# A helical minibinder against a putative glycosyl transferase domain

Target, a putative glycosyl transferase domain protein from Chroococcales: MPSKIQVLLASGRAIIASVPAAGTAARAIERSGGGLVVNPEDPEALATAILKLYKNPDLANILGEKGRQYAEENYAFEKTLDQYEKLFSQVIS

Starting binder, 86 residues in three helices: DEDEDEDEEDFEEFLLEIIKQQIAIVANPHQLKAYAKNLEKLAKILKPALEESDENDEFEDVAISEKVIKKILKLAKKILKIAEKQ

The predicted pose of the binder on its target:
């Protein structure tokens, strides 16, 4: 099964991940160029990253496209996008 | 004034997507609780940054209102419920 980070890269949306810098998710984001990594217990860094991408939609699009390109070249992702949408429904509804 | 409403909806949608990403990455209840606390602190950080936006251009273009702050807190509460179910 593809990992959760592989699914997120395949989504084509820029990632902001609150994860340890030495972790596998951080490495995948850095390898792909598909997002930004922030310290898991640093809300100021989280706020800065969110606003950076929101204020810079061209940057967000470039990061998302890099992530999607990387995923298409390296992973299979179609089934996992459906699982991602199900997780989202649990949080919002 | 409807353009301003679209800006708030755009930010809310962007924020929801970021939260959705994090939940997908960290399925651990402990990490979900920590993230919910970060969202509560995020709300406190964003409000003062708006009030000082003249010197902090990073926040100047974002329409952050009491409505957005309340939505952030509501989402943090939902995340805590999910973490409790684990």
């Amino acid at each position: 099964m593809p990992s959760k980070i592989q699914v997120l890269l395949a989504s084509g949306r820029a990632i902001i991940a609150s994860v340890p810098a030495a972790g596998t998710a951080a490495r995948a984001i850095e390898r792909s160029g598909g997002g930004l990594v922030v310290n898991p217990e640093d809300p100021e860094a989280l706020a800065t990253a969110i606003l950076k991408l929101y204020k810079n939609p061209d940057l967000a699009n470039i990061l998302g496209e890099k992530g999607r390109q990387y995923a298409e070249e390296n992973y299979a992702f179609e089934k996992t996008l459906d699982q991602y949408e199900k997780l989202f429904s649990q949080v919002i509804s | 004034d409807e353009d301003e409403d679209e800006d708030e909806e755009d930010f809310e949608e962007f924020l929801l997507e970021i939260i959705k990403q994090q939940i997908a990455i960290v399925a651990n209840p402990h990490q979900l609780k920590a993230y919910a606390k970060n969202l509560e602190k995020l709300a406190k950080i964003l409000k003062p940054a708006l009030e000082e936006s003249d010197e902090n251009d990073e926040f100047e273009d974002v329409a952050i209102s009491e409505k957005v702050i309340k939505k952030i807190l509501k989402l943090a509460k939902k995340i805590l419920k999910i973490a409790e179910k684990q």

The site includes a target strand running from Ile15 to Val19, a loop around Pro40, and a largely hydrophobic helix face from Pro43 to Lys55. The binder's first helix crosses that face and the strand, reaching target Leu8, Arg13, Tyr84 and Phe88. Its second helix lies by target Pro43, and the following loop meets target Leu51 and Lys55.

All structures and binding effects described here are computed, not measured. Each step makes substitutions in the reference, the best binder up to that point, and is compared with it.

## The strand, the Pro40 loop and the helix face

Step 1 is Gln21Ile/Asn38Ile/Glu58Val. All three original residues form hydrogen bonds: Gln21 with the backbone of target Ala14, Ile16 and Tyr84, Asn38 with the backbone of target Pro40, and Glu58, through its own backbone, with target Lys55. Predicted binding is reduced, and the reference stays. The variant cannot be placed reliably on the target. Losing the two amides is a plausible cause, since isoleucine side chains cannot form hydrogen bonds.

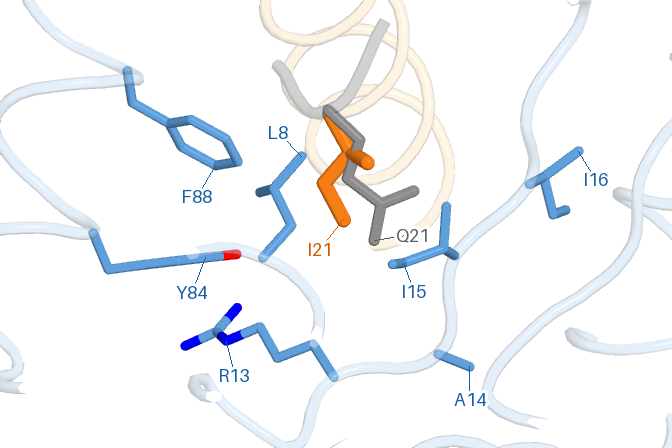
Gln21Ile near target Leu8, Ala14, Ile16 and Tyr84, with the old side chain in gray, the new one in orange and target residues in blue. Each close-up shows one of several predicted models, with close polar atoms joined by dashes; the discussion ignores those that don't recur across predictions.

Step 2, Lys41Ala/Glu58His, replaces a lysine lying against target Pro43 and the glutamate bonded to target Lys55. Predicted binding is essentially unchanged, so neither is kept. Ala41 still reaches the proline, while His58 has no lasting contact. Neither original side chain seems essential.

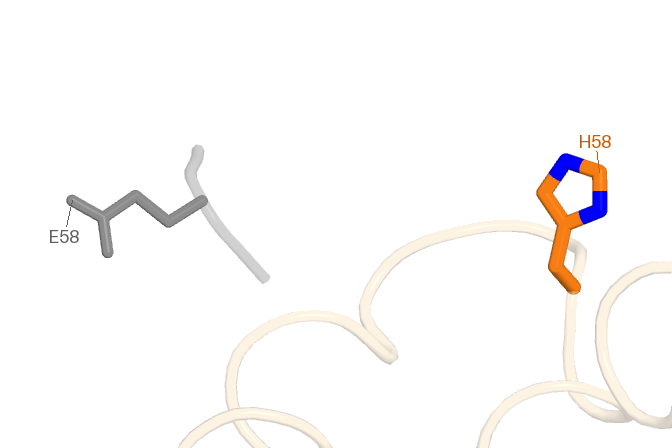
Glu58His, with the old binder superimposed on the new pose and no target residue near enough to draw.

Step 3 makes Phe11Leu/Ala27Gln/Leu42Val. Phe11 covers target Ile50, Leu51 and Tyr54, Ala27 has no regular partner, and Leu42 touches target Ala47. The combination is predicted to strengthen binding and becomes the reference. Leu11 retains only target Tyr54 and Gln27 grazes target Lys4, but Val42 spans target Pro43, Leu46 and Ala47. The compact valine may fit this end of the helix better, although its share is not isolated.

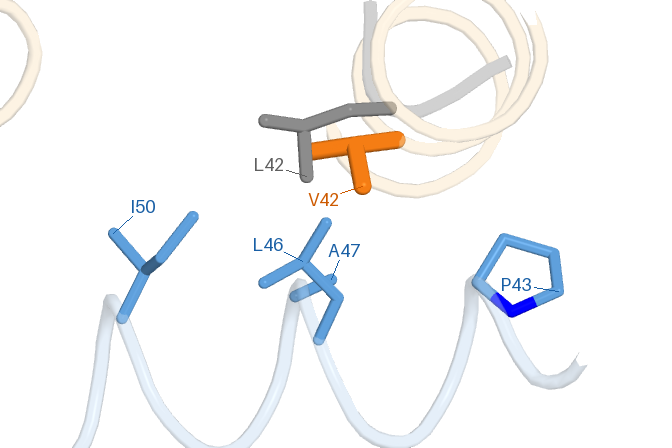
Leu42Val beside target Pro43, Leu46, Ala47 and Ile50.

In step 4, Lys20Arg/Asn38Tyr/Asp57Asn, only Asn38 has steady contacts beforehand, bonding to the backbone of target Pro40 and touching target Pro43. Predicted binding is greatly reduced and the set is dropped. No dependable pose emerges. Position 38 is the main suspect, as a ring is a poor stand-in for a small amide bonded to a loop.

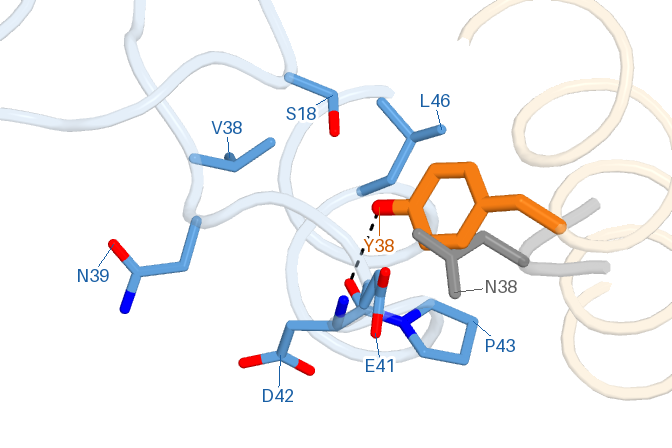
Asn38Tyr with target Ser18, Asn39, Asp42 and Pro43.

Step 5 introduces Glu17Arg/Gln21Ser/Tyr35Arg. Glu17 forms a salt bridge with target Arg13, Gln21 bonds to the backbone of target Ala14 and Ile16, and Tyr35 rests against target Ser18 and Leu46. The result is computed to be unfavorable and is discarded. The binder shifts, with Arg17 close to the like charge of target Arg13 and Ser21 lacking the glutamine's bonds. New bonds from Arg17 and Arg35 to the target backbone apparently do not compensate.

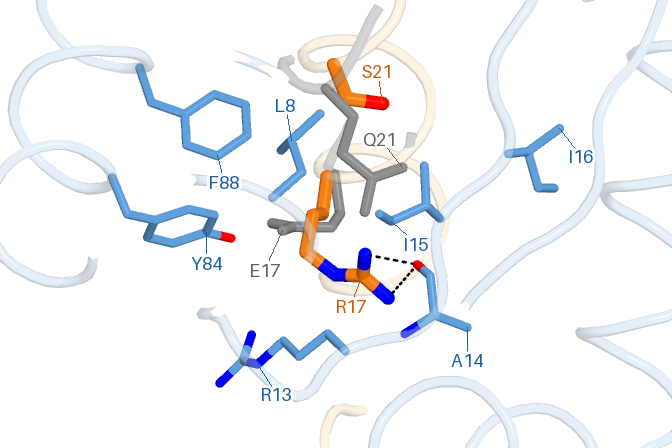
Gln21Ser and Glu17Arg near target Leu8, Arg13, Ala14 and Ile16.

## Around target Leu46 and Ile50

Step 6 is Leu39Tyr/Phe59Leu. Leu39 just brushes target Leu46, and Phe59 has no stable contact in this reference. The pair is inferior by the score and is not retained. Tyr39 lies against target Leu46 and Ile50, Leu59 stays unengaged, and the salt bridge from Glu17 to target Arg13 disappears. The larger ring may nudge the binder out of position.

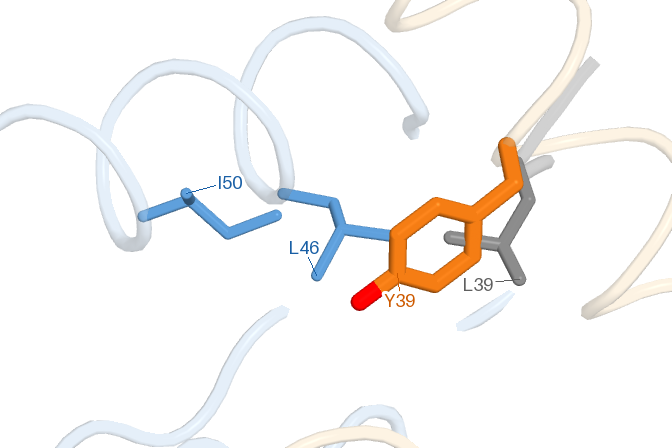
Leu39Tyr next to target Leu46 and Ile50.

Step 7, Leu15Ile/Phe59Leu, repeats the loop substitution and alters a leucine in contact with target Ile50. Predicted binding is about the same, and the reference stands. Ile15 meets target Ile50 only lightly, and Leu59 again finds no partner. Because Phe59Leu is tolerated here, Leu39Tyr is the likelier cause of the previous loss.

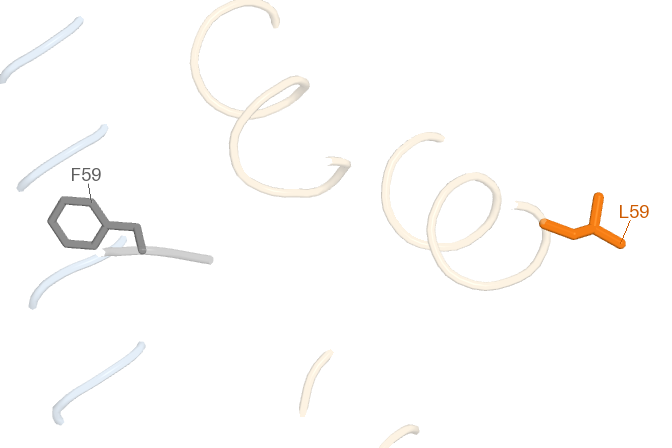
Phe59Leu, with the old binder overlaid on the new pose and no target residue within drawing range.

## The backbone contacts and target Arg13

Step 8 makes Asp1Ser/Gln22Asn/Asn38Gln. Asp1 is free of the target, Gln22 bonds to the backbone of target Ser18, and Asn38 to that of target Pro40. Predicted binding is improved, and all three are carried forward. Ser1 remains free, while Asn22 bonds to the backbone of both Ile16 and Ser18 on the target. Gln38 bonds to target Ser18 and the backbone of target Asn39 and Asp42, and lies against target Pro40, Pro43 and Leu46. Each amide probably now has a better reach, one shorter and one longer, though their effects cannot be separated.

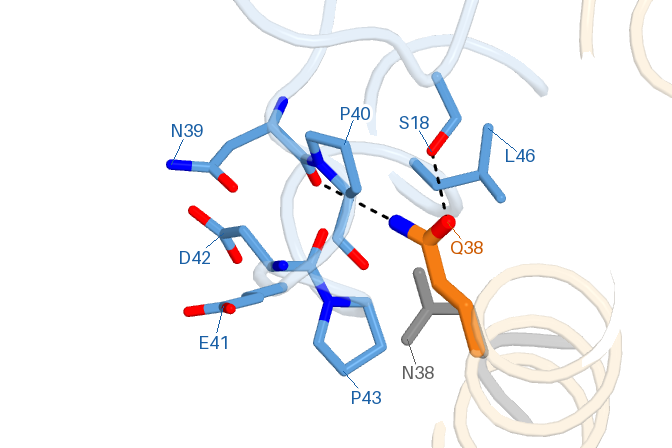
Asn38Gln among target Ser18, Asn39, Pro40, Asp42, Pro43 and Leu46.

Step 9, Glu13Gln/Glu17Asp, changes a glutamate with no partner and the one paired with target Arg13. There is no appreciable change in predicted binding, and the pair is left behind. Asp17 preserves the salt bridge, suggesting that either acid can serve.

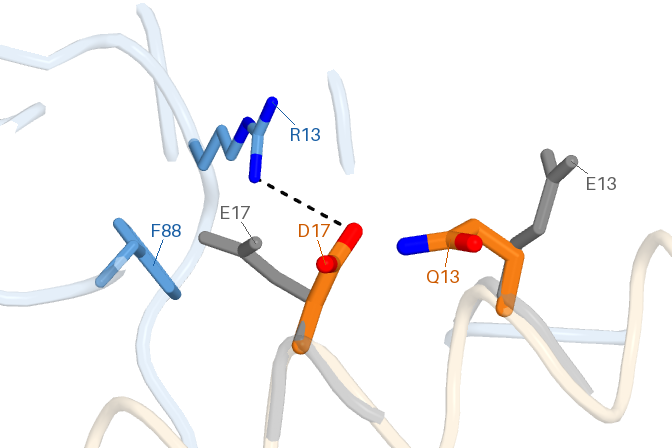
Glu17Asp and Glu13Gln, with target Arg13 and Phe88.

## Target Tyr54 and the middle of the first helix

Step 10 is Asp10Arg/Leu75Glu. Asp10 skims target Tyr54, and Leu75, in the third helix, makes no steady contact. This design is superior by the score and takes over as the reference. Arg10 settles against the tyrosine, while Glu75 stays off the interface. Arginine's long chain and flat charged tip suit an aromatic ring, which may explain the gain, but an indirect effect of Glu75 is possible.

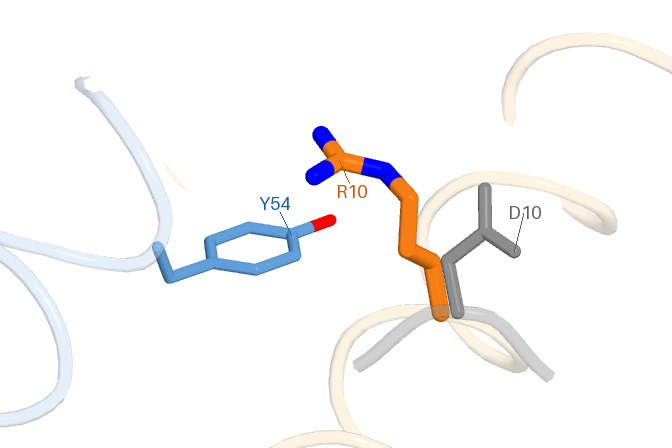
Asp10Arg beside target Tyr54.

Step 11 combines Phe14Tyr/Ala24Leu/Glu55Tyr. Phe14 sits among target Ile16, Ile50, Leu53 and Tyr54, Ala24 touches target Leu87, and Glu55 has no partner. Predicted binding is about level, so the reference is kept. Tyr14 holds on to target Ile50 and Tyr54, Leu24 makes only glancing contacts, and Tyr55 makes none that last. The added bulk seems to find little useful surface.

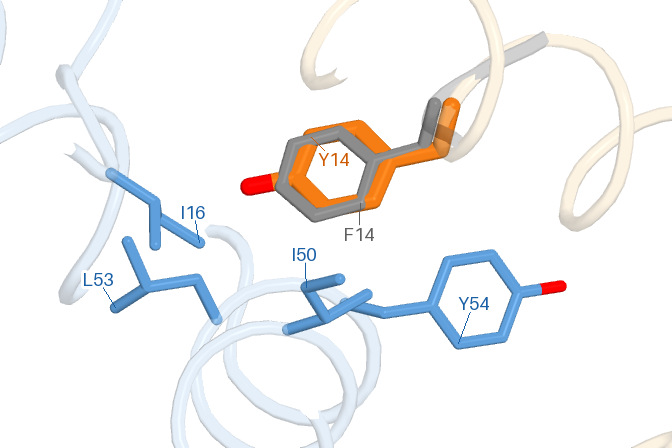
Phe14Tyr with target Ile16, Ile50, Leu53 and Tyr54.

Step 12 is Gln21Ser/Asn22Leu/Phe59Gln. The two amides bond to the backbone of target Ala14, Ile16 and Ser18, and Phe59 now touches target Ala47 and Leu51. The set is predicted to weaken binding severely and is rejected. The model finds no trustworthy placement. Serine is probably too short to replace Gln21, and leucine has no polar group to offer the strand.

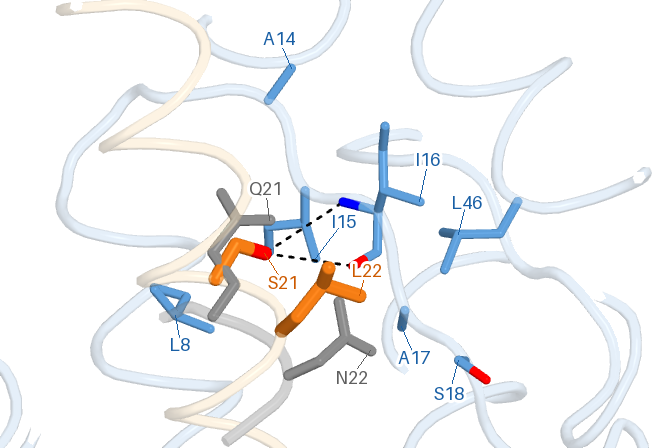
Gln21Ser and Asn22Leu along target Ala14 to Ser18.

Step 13, Lys20Ala/Asn22Val/Asp61Gln, replaces a lysine touching target Ile92, the strand-bonded asparagine, and an aspartate at the fringe of target Lys55. Predicted binding falls sharply, and nothing is kept. The pose is again uncertain. Gln21 is intact this time, which points toward Asn22 as important in its own right, though the other two substitutions may contribute.

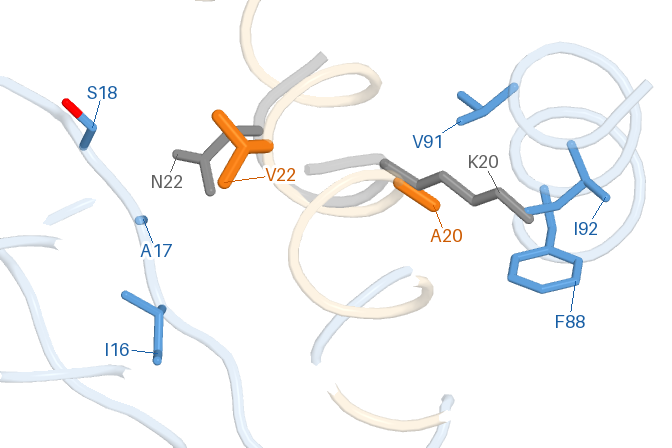
Lys20Ala and Asn22Val, with target Ile16, Ser18, Phe88 and Ile92.

Step 14 makes Leu11Phe/Ala24Lys, at residues touching target Tyr54 and Leu87 respectively. Predicted binding is effectively unchanged and the reference remains. The restored Phe11 regains target Ile50 and Leu51, Lys24 grazes target Lys4 and Leu8, and binder Ile23 loses target Val91. Either hydrophobic residue appears workable at position 11.

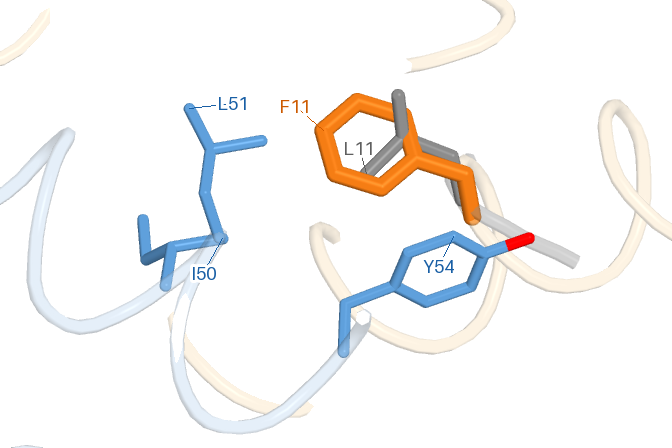
Leu11Phe against target Ile50, Leu51 and Tyr54.

Step 15 is Leu15Ile/Leu46Phe/Ala63Pro. Leu15 contacts target Ile50, binder Leu46 only just reaches target Ala47 and Leu51, and Ala63 has no regular contact. The trio is computed to be favorable and becomes the reference. Ile15 keeps its partner, Phe46 rests firmly on target Ala47 and Leu51, and Pro63 meets target Tyr54, to which Arg10 gains a hydrogen bond. Leu15Ile was part of a neutral pair in step 7, so fuller coverage of the helix face by Phe46 and Pro63 is the likelier explanation.

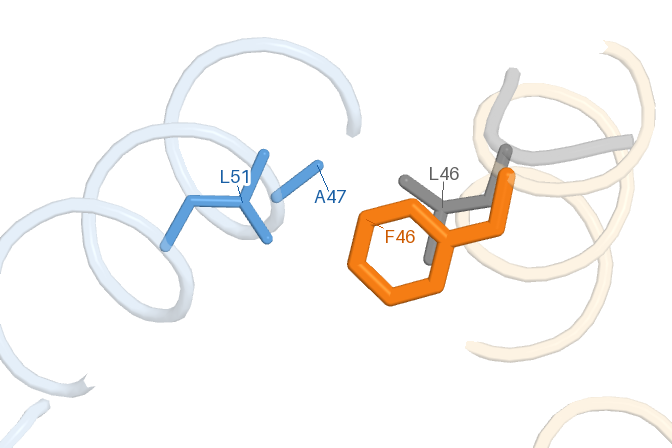
Leu46Phe over target Ala47 and Leu51.

## The surface around target Leu8 and Phe88

Step 16 introduces Lys20Ile/Gln21Trp/Val42Met. Lys20 currently has no steady partner, Gln21 touches target Leu8 and Ile15 and bonds to the strand backbone, and Val42 spans target Pro43, Leu46 and Ala47. Predicted binding is reduced, so the set is abandoned. Ile20 reaches target Phe88, Val91 and Ile92, and Met42 trades target Pro43 for Ile50. Trp21 makes broad contact and bonds to target Tyr84, but loses the bonds to target Ala14 and Ile16. Extra hydrophobic contact seems not to make up for them.

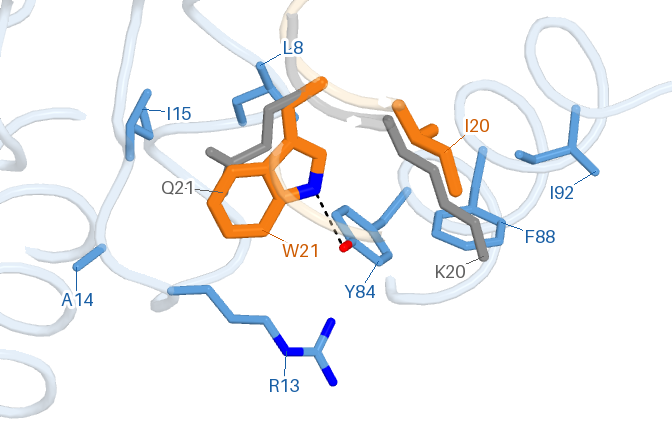
Gln21Trp and Lys20Ile near target Leu8, Arg13, Tyr84, Phe88 and Ile92.

Step 17 is Ile15Ala/Ala24Val/Gln38Tyr. Binder Ile15 touches target Ile50, Ala24 brushes target Lys4, and Gln38 bonds to target Ser18 and the backbone of target Asn39, Pro40 and Asp42. The variant is far inferior by the score and is dropped. Val24 gains target Leu8, Leu87 and Phe88, but Ala15 hardly reaches its partner. Tyr38 keeps the bonds to target Ser18 and Asp42 and loses the other two. As in step 4, tyrosine looks ill suited to this loop, and the smaller Ala15 may add to the cost.

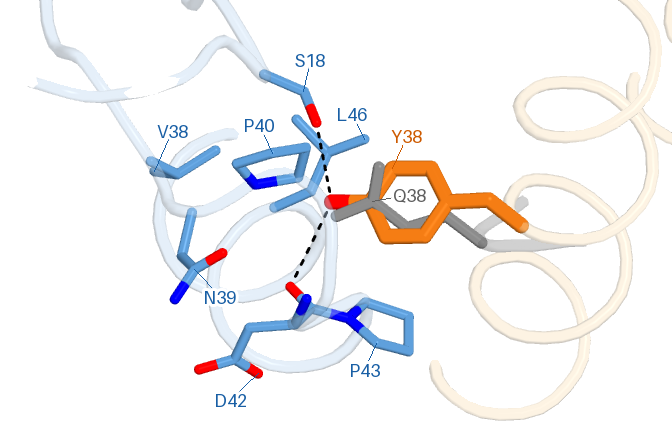
Gln38Tyr with target Ser18, Asn39, Pro40, Asp42 and Pro43.

Step 18, Glu17Phe/Lys20Phe, replaces the salt-bridge partner of target Arg13 and the unengaged lysine. Predicted binding is much the same, and the pair is not adopted. Phe17 lies against target Arg13, Tyr84 and Phe88, and Phe20 against target Leu8, Tyr84, Leu87, Phe88 and Val91. This new packing may simply offset the lost salt bridge.

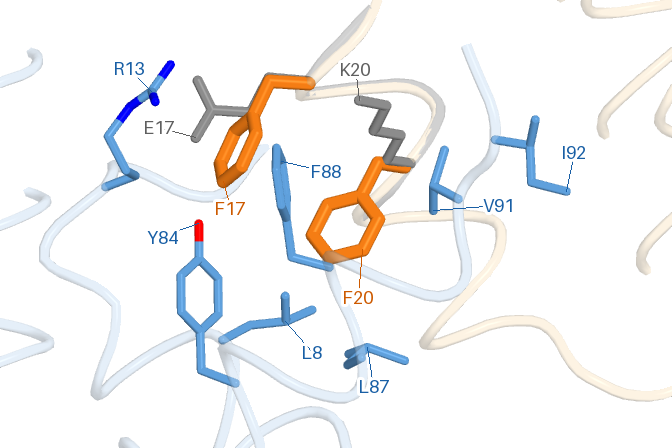
Lys20Phe and Glu17Phe among target Leu8, Arg13, Tyr84, Leu87, Phe88 and Val91.

## The final design and the target's preferences

The best design is the one from step 15, which carries the substitutions of steps 3, 8, 10 and 15. Its predicted binding is far better than that of the starting binder, and its interface is modelled with confidence.

Final binder: SEDEDEDEERLEEFILEIIKQNIAIVQNPHQLKAYAKQLEKVAKIFKPALEESDENDEFEDVPISEKVIKKILKEAKKILKIAEKQ

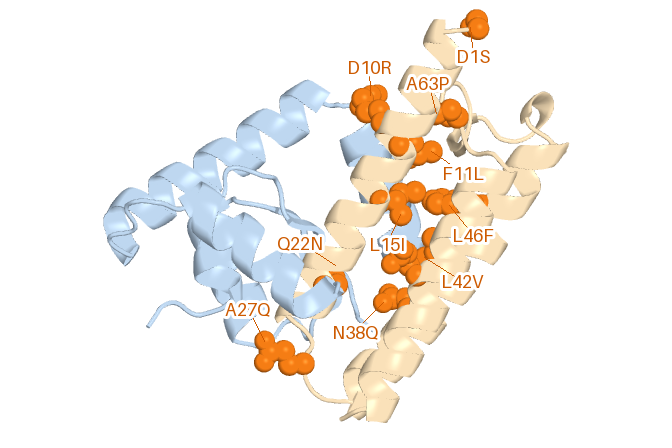
The final complex, with the target in pale blue, the binder in pale orange and side chains that differ from the start as orange spheres.

The predictions favor amides that bond to the target's exposed backbone: Gln21 and Asn22 at the strand, and Gln38 at the Pro40 loop. Every variant that puts a non-amide at one of these positions has weaker predicted binding, although each also carries other substitutions.

On the target's helix face they favor fitted hydrophobic side chains: leucine or phenylalanine at binder position 11, an aromatic ring at 14, isoleucine or leucine at 15, valine at 42 and phenylalanine at 46. Arg10 and Pro63 add cover around target Tyr54. Opposite target Arg13, either acid works at position 17, as does phenylalanine when paired with Phe20.

The main thing to avoid is trading a backbone-bonding amide for hydrophobic bulk or a short serine. On thinner evidence, the predictions also disfavor a positive charge at 17, tyrosine at 39 and alanine at 15. Added hydrophobic contact near target Phe88 brings no net predicted gain in any combination tried.